# Substitutions in a minibinder against a YbhB/YbcL family protein

The target is a YbhB/YbcL family Raf kinase inhibitor-like protein from Actinomycetota, possibly a single domain of the full protein.

Target sequence: MDYITLRSPAFSDHTPIPAEYAHAQGDVSPPLVWSPPPGAVAELALICEDPDAPAGTFVHWLLAGIDPDAGGVEAGGVPEGAAVGRNDFGFRGYGGPHPPVGDDPHRYVFRLYGLSGATGLKDGFTADDFRTAVEGKTVASGALVGTYGR

Starting minibinder, 66 residues: FLEKVYEELKKYFSNENVLDLLMKIIKKDPKFGYKFLEYIKSDKEDDDEGVKKFQDDLIKEGLLFI

The predicted pose of the binder on its target:
Amino acid sequence: MDYITLRSPAFSDHTPIPAEYAHAQGDVSPPLVWSPPPGAVAELALICEDPDAPAGTFVHWLLAGIDPDAGGVEAGGVPEGAAVGRNDFGFRGYGGPHPPVGDDPHRYVFRLYGLSGATGLKDGFTADDFRTAVEGKTVASGALVGTYGR
Amino acid sequence: FLEKVYEELKKYFSNENVLDLLMKIIKKDPKFGYKFLEYIKSDKEDDDEGVKKFQDDLIKEGLLFI
């Protein structure tokens, strides 16, 4: 499996996500940039999850259909042509962190998958649709972890 | 009432743990079920404003942490 370097201009791996990307500040997605994926990649897909949430892993963001040549996404943006999945807040888009006051900071794990074939996913796809679509098609991947505490 | 709320919630929430949590909240305080049903009446094909408002209410009440 090949590697994609996934980074953010707004925070470093395993460091705090700026408050402007948290739920209280209006659910604005952080900017991301990534290294060019291998030529075998036909589509990129992105998920953001909080594995530390009290009710179990919580999905904050789902994107599919990302052009392999996009190179990144700006703050609050959606890559051209991408399908936007329904997060565990119940809406299509990015939902920002809102962990319990006093908890150790939660981890918000961004995973980018390079897929060998098109997923065909449409706006409103679910996390299960995402997982099914990436299974067996992933030929490259990368991760970035941000933390957030209140 | 609870059956209708659950059927409508399933249109927005596929995560079983989140569904269970929301149903527990609504069973304990049914006003949130009535608010949910009222808020989603305004939802459009490309607009999830109602469910966002519902989630924001739960977060403001300290009932949901993410």

The site consists mostly of loops. One target loop, R86 to R92, places two arginines on either side of D88, F89, G90 and F91. The target's strands contribute F58, H60 and Y108, and another of its loops presents H98, P99 and P100. The binder meets this surface mainly through the region joining helices 1 and 2, one face of helix 4, and its C-terminal tail.

All structures and outcomes here are computed, not measured, with each verdict on binding predicted from a modeled interface. Every trial is built on and compared with the current lead, initially the starting design.

## Trial 1: D48Y and F65Y

Combining D48Y and F65Y gives a much poorer predicted binder. In the lead, D48 of helix 4 forms salt bridges with target R86 and R92 and hydrogen-bonds to the latter's backbone, while F65 in the tail rests against target P54, P99 and P100. The variant cannot be placed confidently on the target. Losing the negative charge between two arginines is a plausible cause, though the tail substitution may contribute.

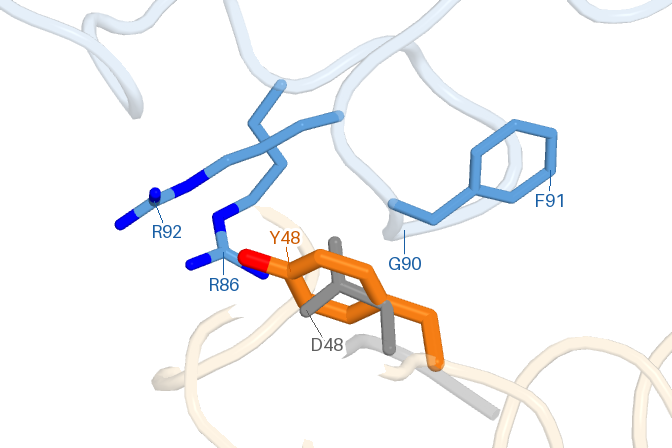
D48Y beside target R86, F91 and R92, with the old side chain in gray, the new one in orange and target residues in blue. Only one of the repeated predictions is pictured each time, with dashes for its possible hydrogen bonds; the text goes by what most predictions agree on, which may be fewer bonds.

## Trial 2: V51E and L64K

With V51E and L64K, the design is a far poorer predicted binder and has no reliable bound arrangement. V51 of helix 4 normally lies against target G90 and F91, whereas L64 in the tail only grazes target H98. Glutamate probably pays a penalty for shedding water at this nonpolar contact, although its effect is not isolated.

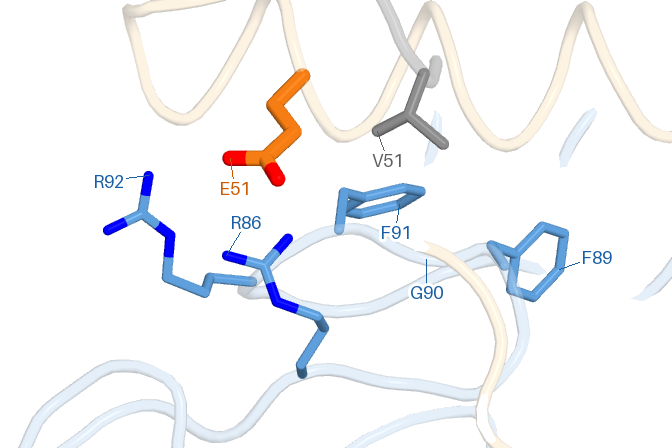
V51E, overlaid on the earlier design's pose, near target F89, G90 and F91.

## Trial 3: K11L and F13Y

The K11L and F13Y variant is a much poorer predicted binder. K11 in helix 1 scarcely reaches target R86, but F13 in the following loop fits against target D88, F89 and G90. That fit may leave no room for a tyrosine hydroxyl, an inference that the variant's uncertain placement cannot confirm.

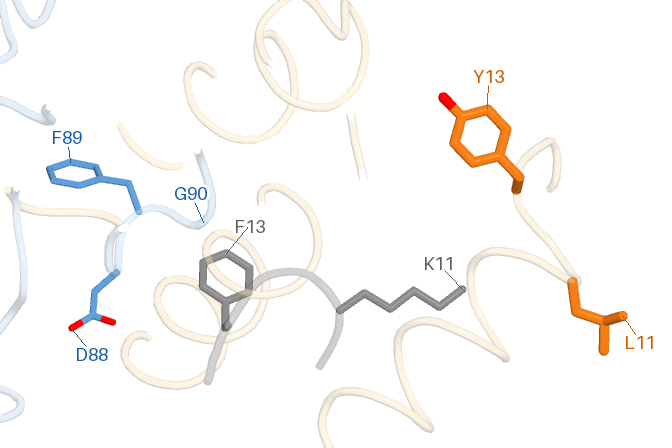
F13Y and K11L, superposed on the earlier pose, with target D88, F89 and G90.

## Trial 4: E61D and I66V

Together, E61D and I66V make a better predicted binder. Position 61 in helix 4 has no persistent target contact with either side chain. At the C terminus, valine preserves isoleucine's packing against target F58, H60 and F89, along with its backbone hydrogen bonds to target H98 and Y108. The smaller branched side chain may fit more comfortably, but the unchanged contacts do not explain the gain. Both substitutions are carried forward.

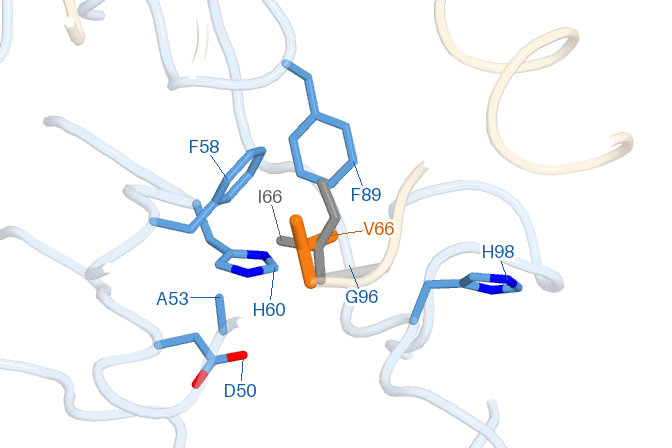
I66V among target F58, H60, F89 and H98.

## Trial 5: D46N, Q55I and K60E

Introducing D46N, Q55I and K60E yields a better predicted binder. In the loop before helix 4, D46 only brushes target R92; asparagine packs against it and hydrogen-bonds to target R86. Within the helix, Q55I gives up a hydrogen bond to the backbone of target F89 but retains the packing, plausibly a good setting for a nonpolar side chain. Position 60 makes no steady contact before or after.

Elsewhere, binder Y12, I59 and V66 gain packing with target R86, F89 and H98, respectively, while binder E45 loses its backbone hydrogen bond to target R92. Credit cannot be divided among the substitutions, and all three enter the current lead.

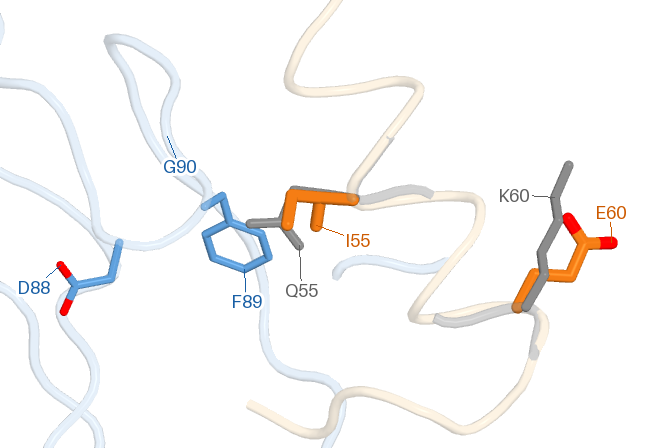
Q55I and K60E, shown with target D88, F89 and G90.

## Trial 6: N46D and I55Q

The reversions N46D and I55Q produce a poorer predicted binder. D46 forms a salt bridge with target R86, and Q55 recovers its hydrogen bond to the backbone of target F89. However, binder I59 and V66 lose their packing with target F89 and H98, respectively, suggesting that the polar contacts do not compensate for a looser fit. Because E60 remains, this comparison supports N46 and I55 as a pair, and the lead keeps them.

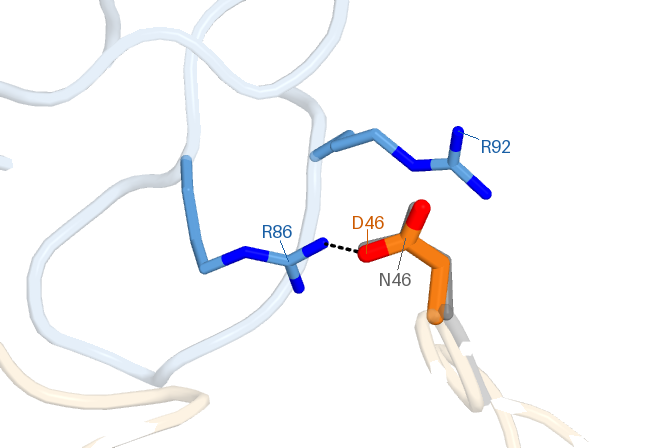
N46D next to target R86 and R92.

## Trial 7: N46E and D48Q

A much poorer predicted binder results from N46E and D48Q. Both original residues engage target R86 and R92, and the variant finds no convincing bound position. Net charge is preserved, which suggests that the location and reach of the carboxylate matter more than merely having an acid nearby.

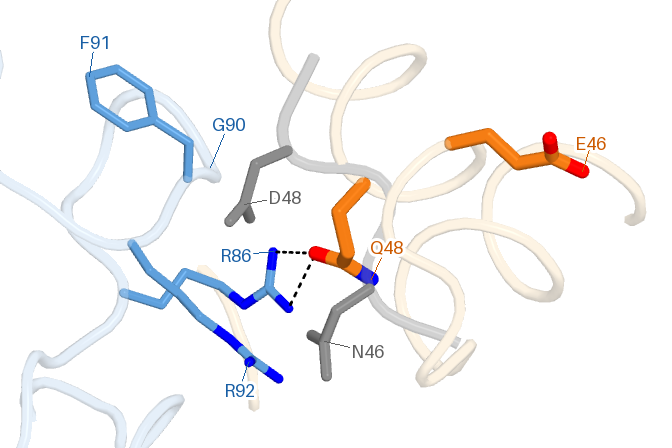
D48Q and N46E with target R86, F91 and R92.

## Trial 8: K52V and V66S

K52V with V66S makes the design a far poorer predicted binder. In the lead, K52 of helix 4 lies along target F91 and pairs with target D27, while V66 occupies the pocket lined by target F58, H60 and F89. Valine lacks lysine's reach and charge, and serine offers little nonpolar surface. Either loss could explain why no dependable complex emerges.

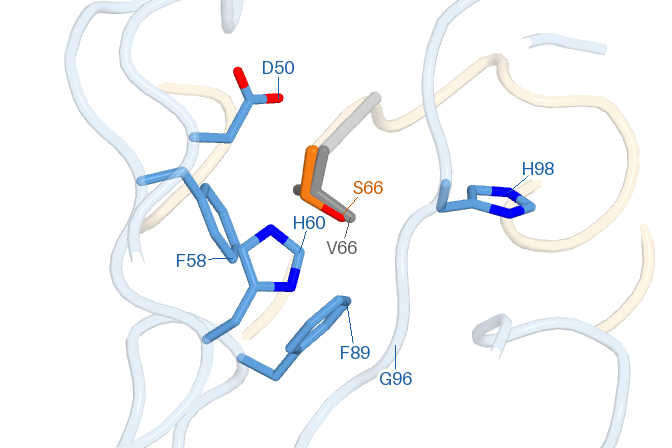
V66S beside target F58, H60, F89 and H98.

## Trial 9: V51F and I55N

The design carrying V51F and I55N is a much poorer predicted binder. F51 still contacts target G90 and F91, and N55 adds a hydrogen bond to the backbone of target F89. New contacts appear with target A55 and R86, but binder S14, I59 and V66 lose packing against target T126, F89 and H98, respectively. The bulky ring may shift the binder, and the last two losses echo those seen with polar glutamine at position 55.

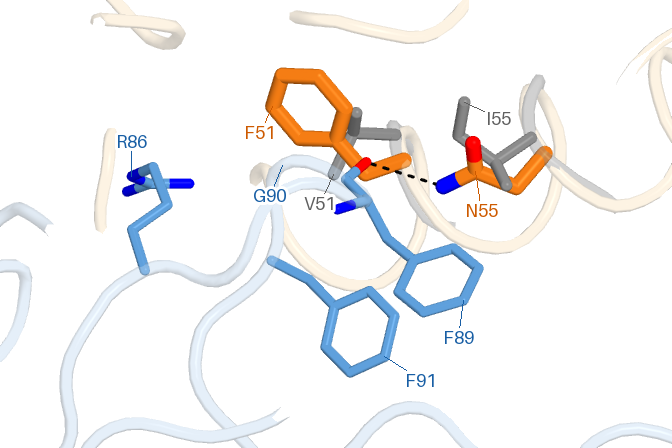
V51F and I55N alongside target R86, F89, G90 and F91.

## Trial 10: F13E and I59H

Pairing F13E with I59H gives a far poorer predicted binder, whose placement is unresolved. F13E puts a negative charge where a ring had met target D88, inviting repulsion. I59H makes a helix 4 contact with target H23, F89 and H98 more polar and changes its shape. Both could contribute.

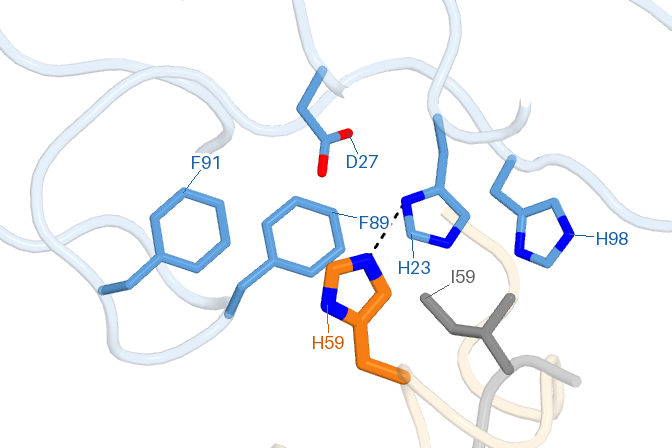
I59H near target H23, F89 and H98.

## Trial 11: Y12N, L64H and F65S

The triple substitution Y12N, L64H and F65S leaves a much poorer predicted binder. Y12 in helix 1 normally covers target R86 and G90, F65 meets the target's prolines, and L64 is peripheral. Removing aromatic surface from two separate regions may be responsible, but the modeled complex is too uncertain to tell.

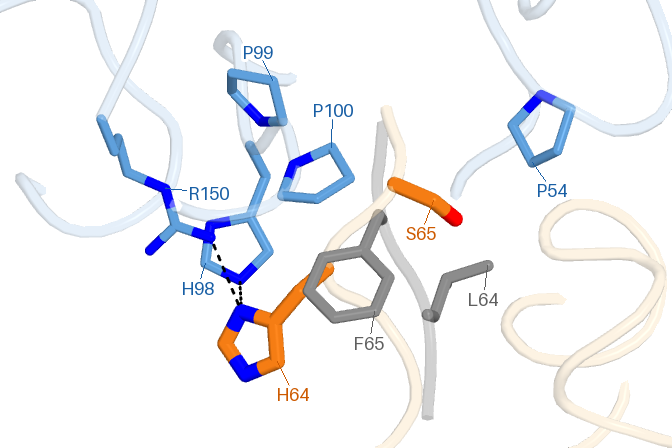
F65S and L64H with target P54, H98, P99 and P100.

## Trial 12: K11G and Y12F

After K11G and Y12F, the design is a far poorer predicted binder with no trustworthy pose. Phenylalanine retains the ring that meets target R86 and G90 in the lead, and the missing hydroxyl has no identified hydrogen bond to the target, so the contacts offer little explanation. Although K11 hardly touches the target, glycine there may destabilize helix 1.

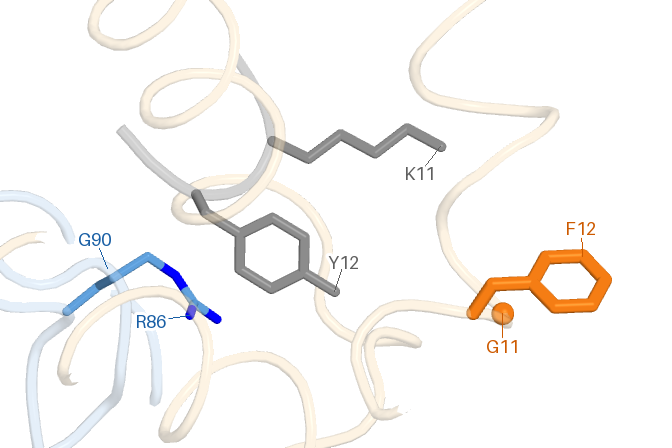
Y12F and K11G, laid onto the earlier pose, beside target R86 and G90.

## Trial 13: V18T and V66L

V18T and V66L together give a much poorer predicted binder. In helix 2, threonine only skims target F58, where valine had packed. L66 keeps the terminal backbone hydrogen bonds and adds one to target H60, but no longer packs against target H60 or H98. Binder V51, I59 and F65 also lose some packing. Added polarity at 18 and different branching at 66 may each loosen the fit.

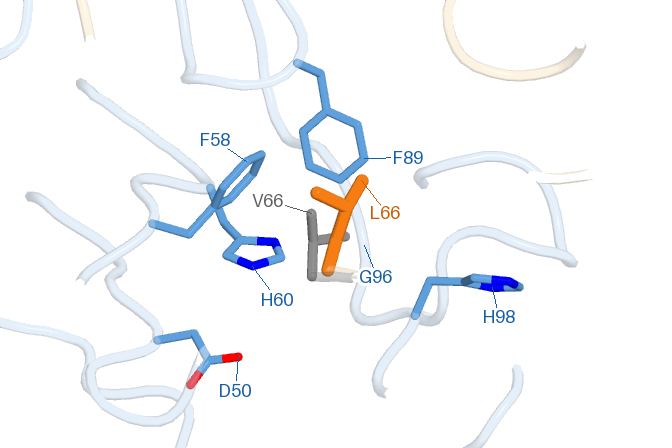
V66L among target F58, H60, F89 and H98.

## Trial 14: Y12H and N15Q

The variant with Y12H and N15Q is a far poorer predicted binder and cannot be positioned reliably. In the lead, loop residue N15 hydrogen-bonds to target D88 and the backbone of target T57. Glutamine's extra methylene could push the amide out of register, while histidine offers target R86 and G90 a smaller ring than tyrosine does.

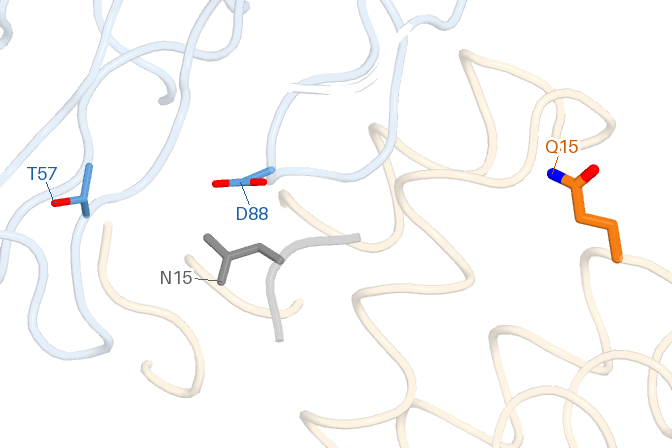
N15Q, overlaid on the earlier pose, with target T57 and D88.

## Trial 15: N46W and D56S

Introducing N46W and D56S produces a much poorer predicted binder. Tryptophan makes only glancing contact with target R86 and R92, and serine in helix 4 loses aspartate's hydrogen bond to target H23. Binder D48 also loses its bond to the backbone of target R92, and binder V51 its packing on target F91. The cost therefore seems to extend to neighboring contacts.

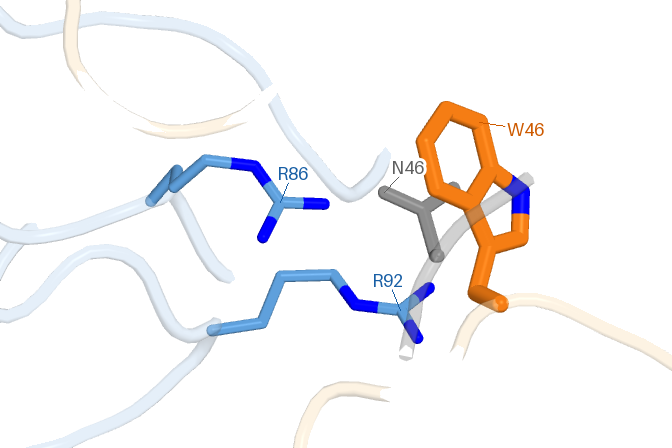
N46W beside target R86 and R92.

## Trial 16: Y12Q and N46W

Y12Q combined with N46W is a far poorer predicted binder, without a well-defined complex. Both original side chains contact target R86, so the pair may disturb that arginine from two directions. Tryptophan at 46 has now accompanied two large declines, though neither isolates it.

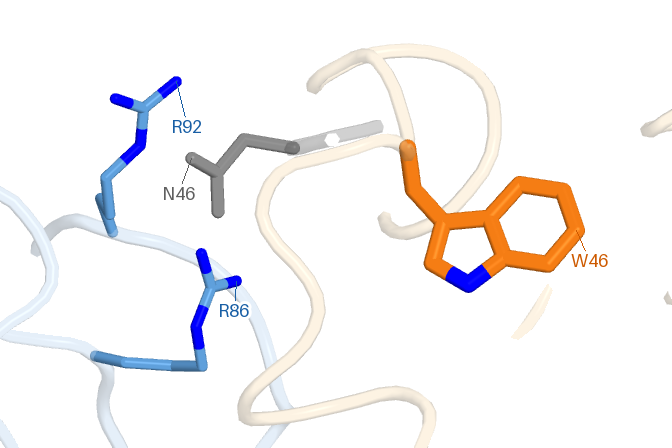
N46W, superposed on the earlier pose, near target R86 and R92.

## Trial 17: F13L and V66S

With F13L and V66S, the design becomes a much poorer predicted binder. Leucine is hydrophobic but lacks the flat ring that meets target D88, F89 and G90, and serine again brings a polar group to the position facing target F58 and H60. Reduced packing is a reasonable inference, although the variant's bound geometry remains undetermined.

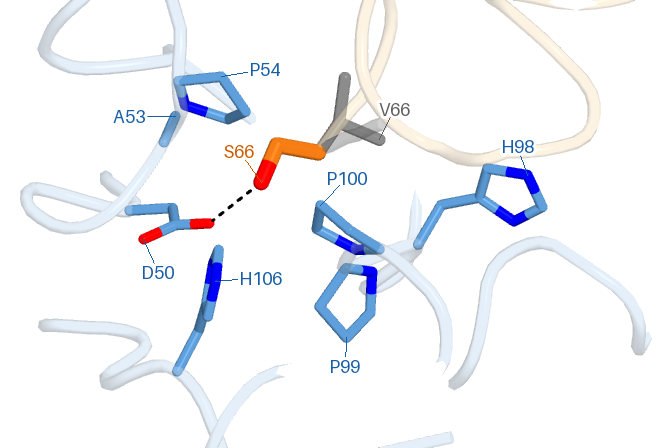
V66S with target D50, P54, H98 and H106.

## Trial 18: E3K and F65D

E3K and F65D make a better predicted binder. Position 3 in helix 1 has no lasting target contact in either form. D65 gives up phenylalanine's packing with target P54 and P99, keeps that with target P100, and forms a salt bridge with target R150. Binder E45 regains its backbone bond to target R92, while binder Y12 and V66 lose packing with target R86 and H98, respectively. The new charge pair is the most direct explanation, though E3K may contribute. Both substitutions are retained.

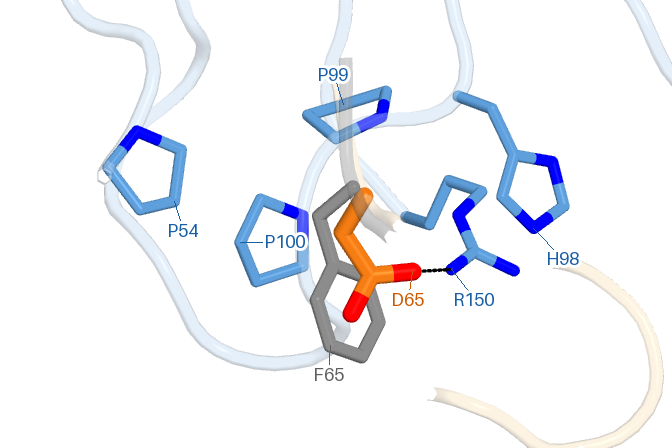
F65D with target P54, P99, P100 and R150.

## The final design and what the target favors

The lead from trial 18 is the best overall and a far better predicted binder than the starting design, with a confidently modeled interface. It carries E3K, D46N, Q55I, K60E, E61D, F65D and I66V.

Final sequence: FLKKVYEELKKYFSNENVLDLLMKIIKKDPKFGYKFLEYIKSDKENDDEGVKKFIDDLIEDGLLDV

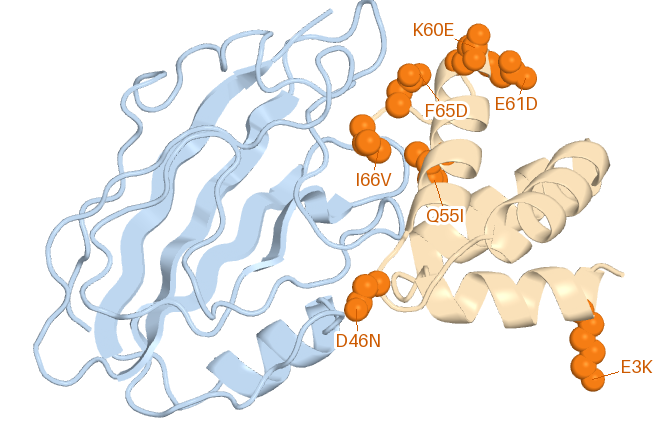
The final complex, with the target in pale blue, the binder in pale orange and side chains that differ from the start as orange spheres.

Because substitutions always come in groups, preferences at single positions remain inferences. Around the target's R86 to R92 loop, the predictions favor aromatic binder residues Y12 and F13, short amides at 15 and 46, and an aspartate at 48 that reaches both arginines. Along helix 4, they favor branched nonpolar V51, I55 and I59, with K52 lying against target F91 and D56 bonding to target H23. Valines at 18 and 66 suit the surface around target F58, and the terminal backbone bonds to target H60, H98 and Y108. An aspartate at 65 complements target R150.

The predictions disfavor combinations that remove the charge at 48, replace the rings at 12 or 13, add bulk at 46 or 51, or put polar side chains at 18, 51, 55, 59 or 66. Overall, they favor compact nonpolar side chains against the target's aromatic residues, bordered by short polar and acidic groups within reach of specific partners.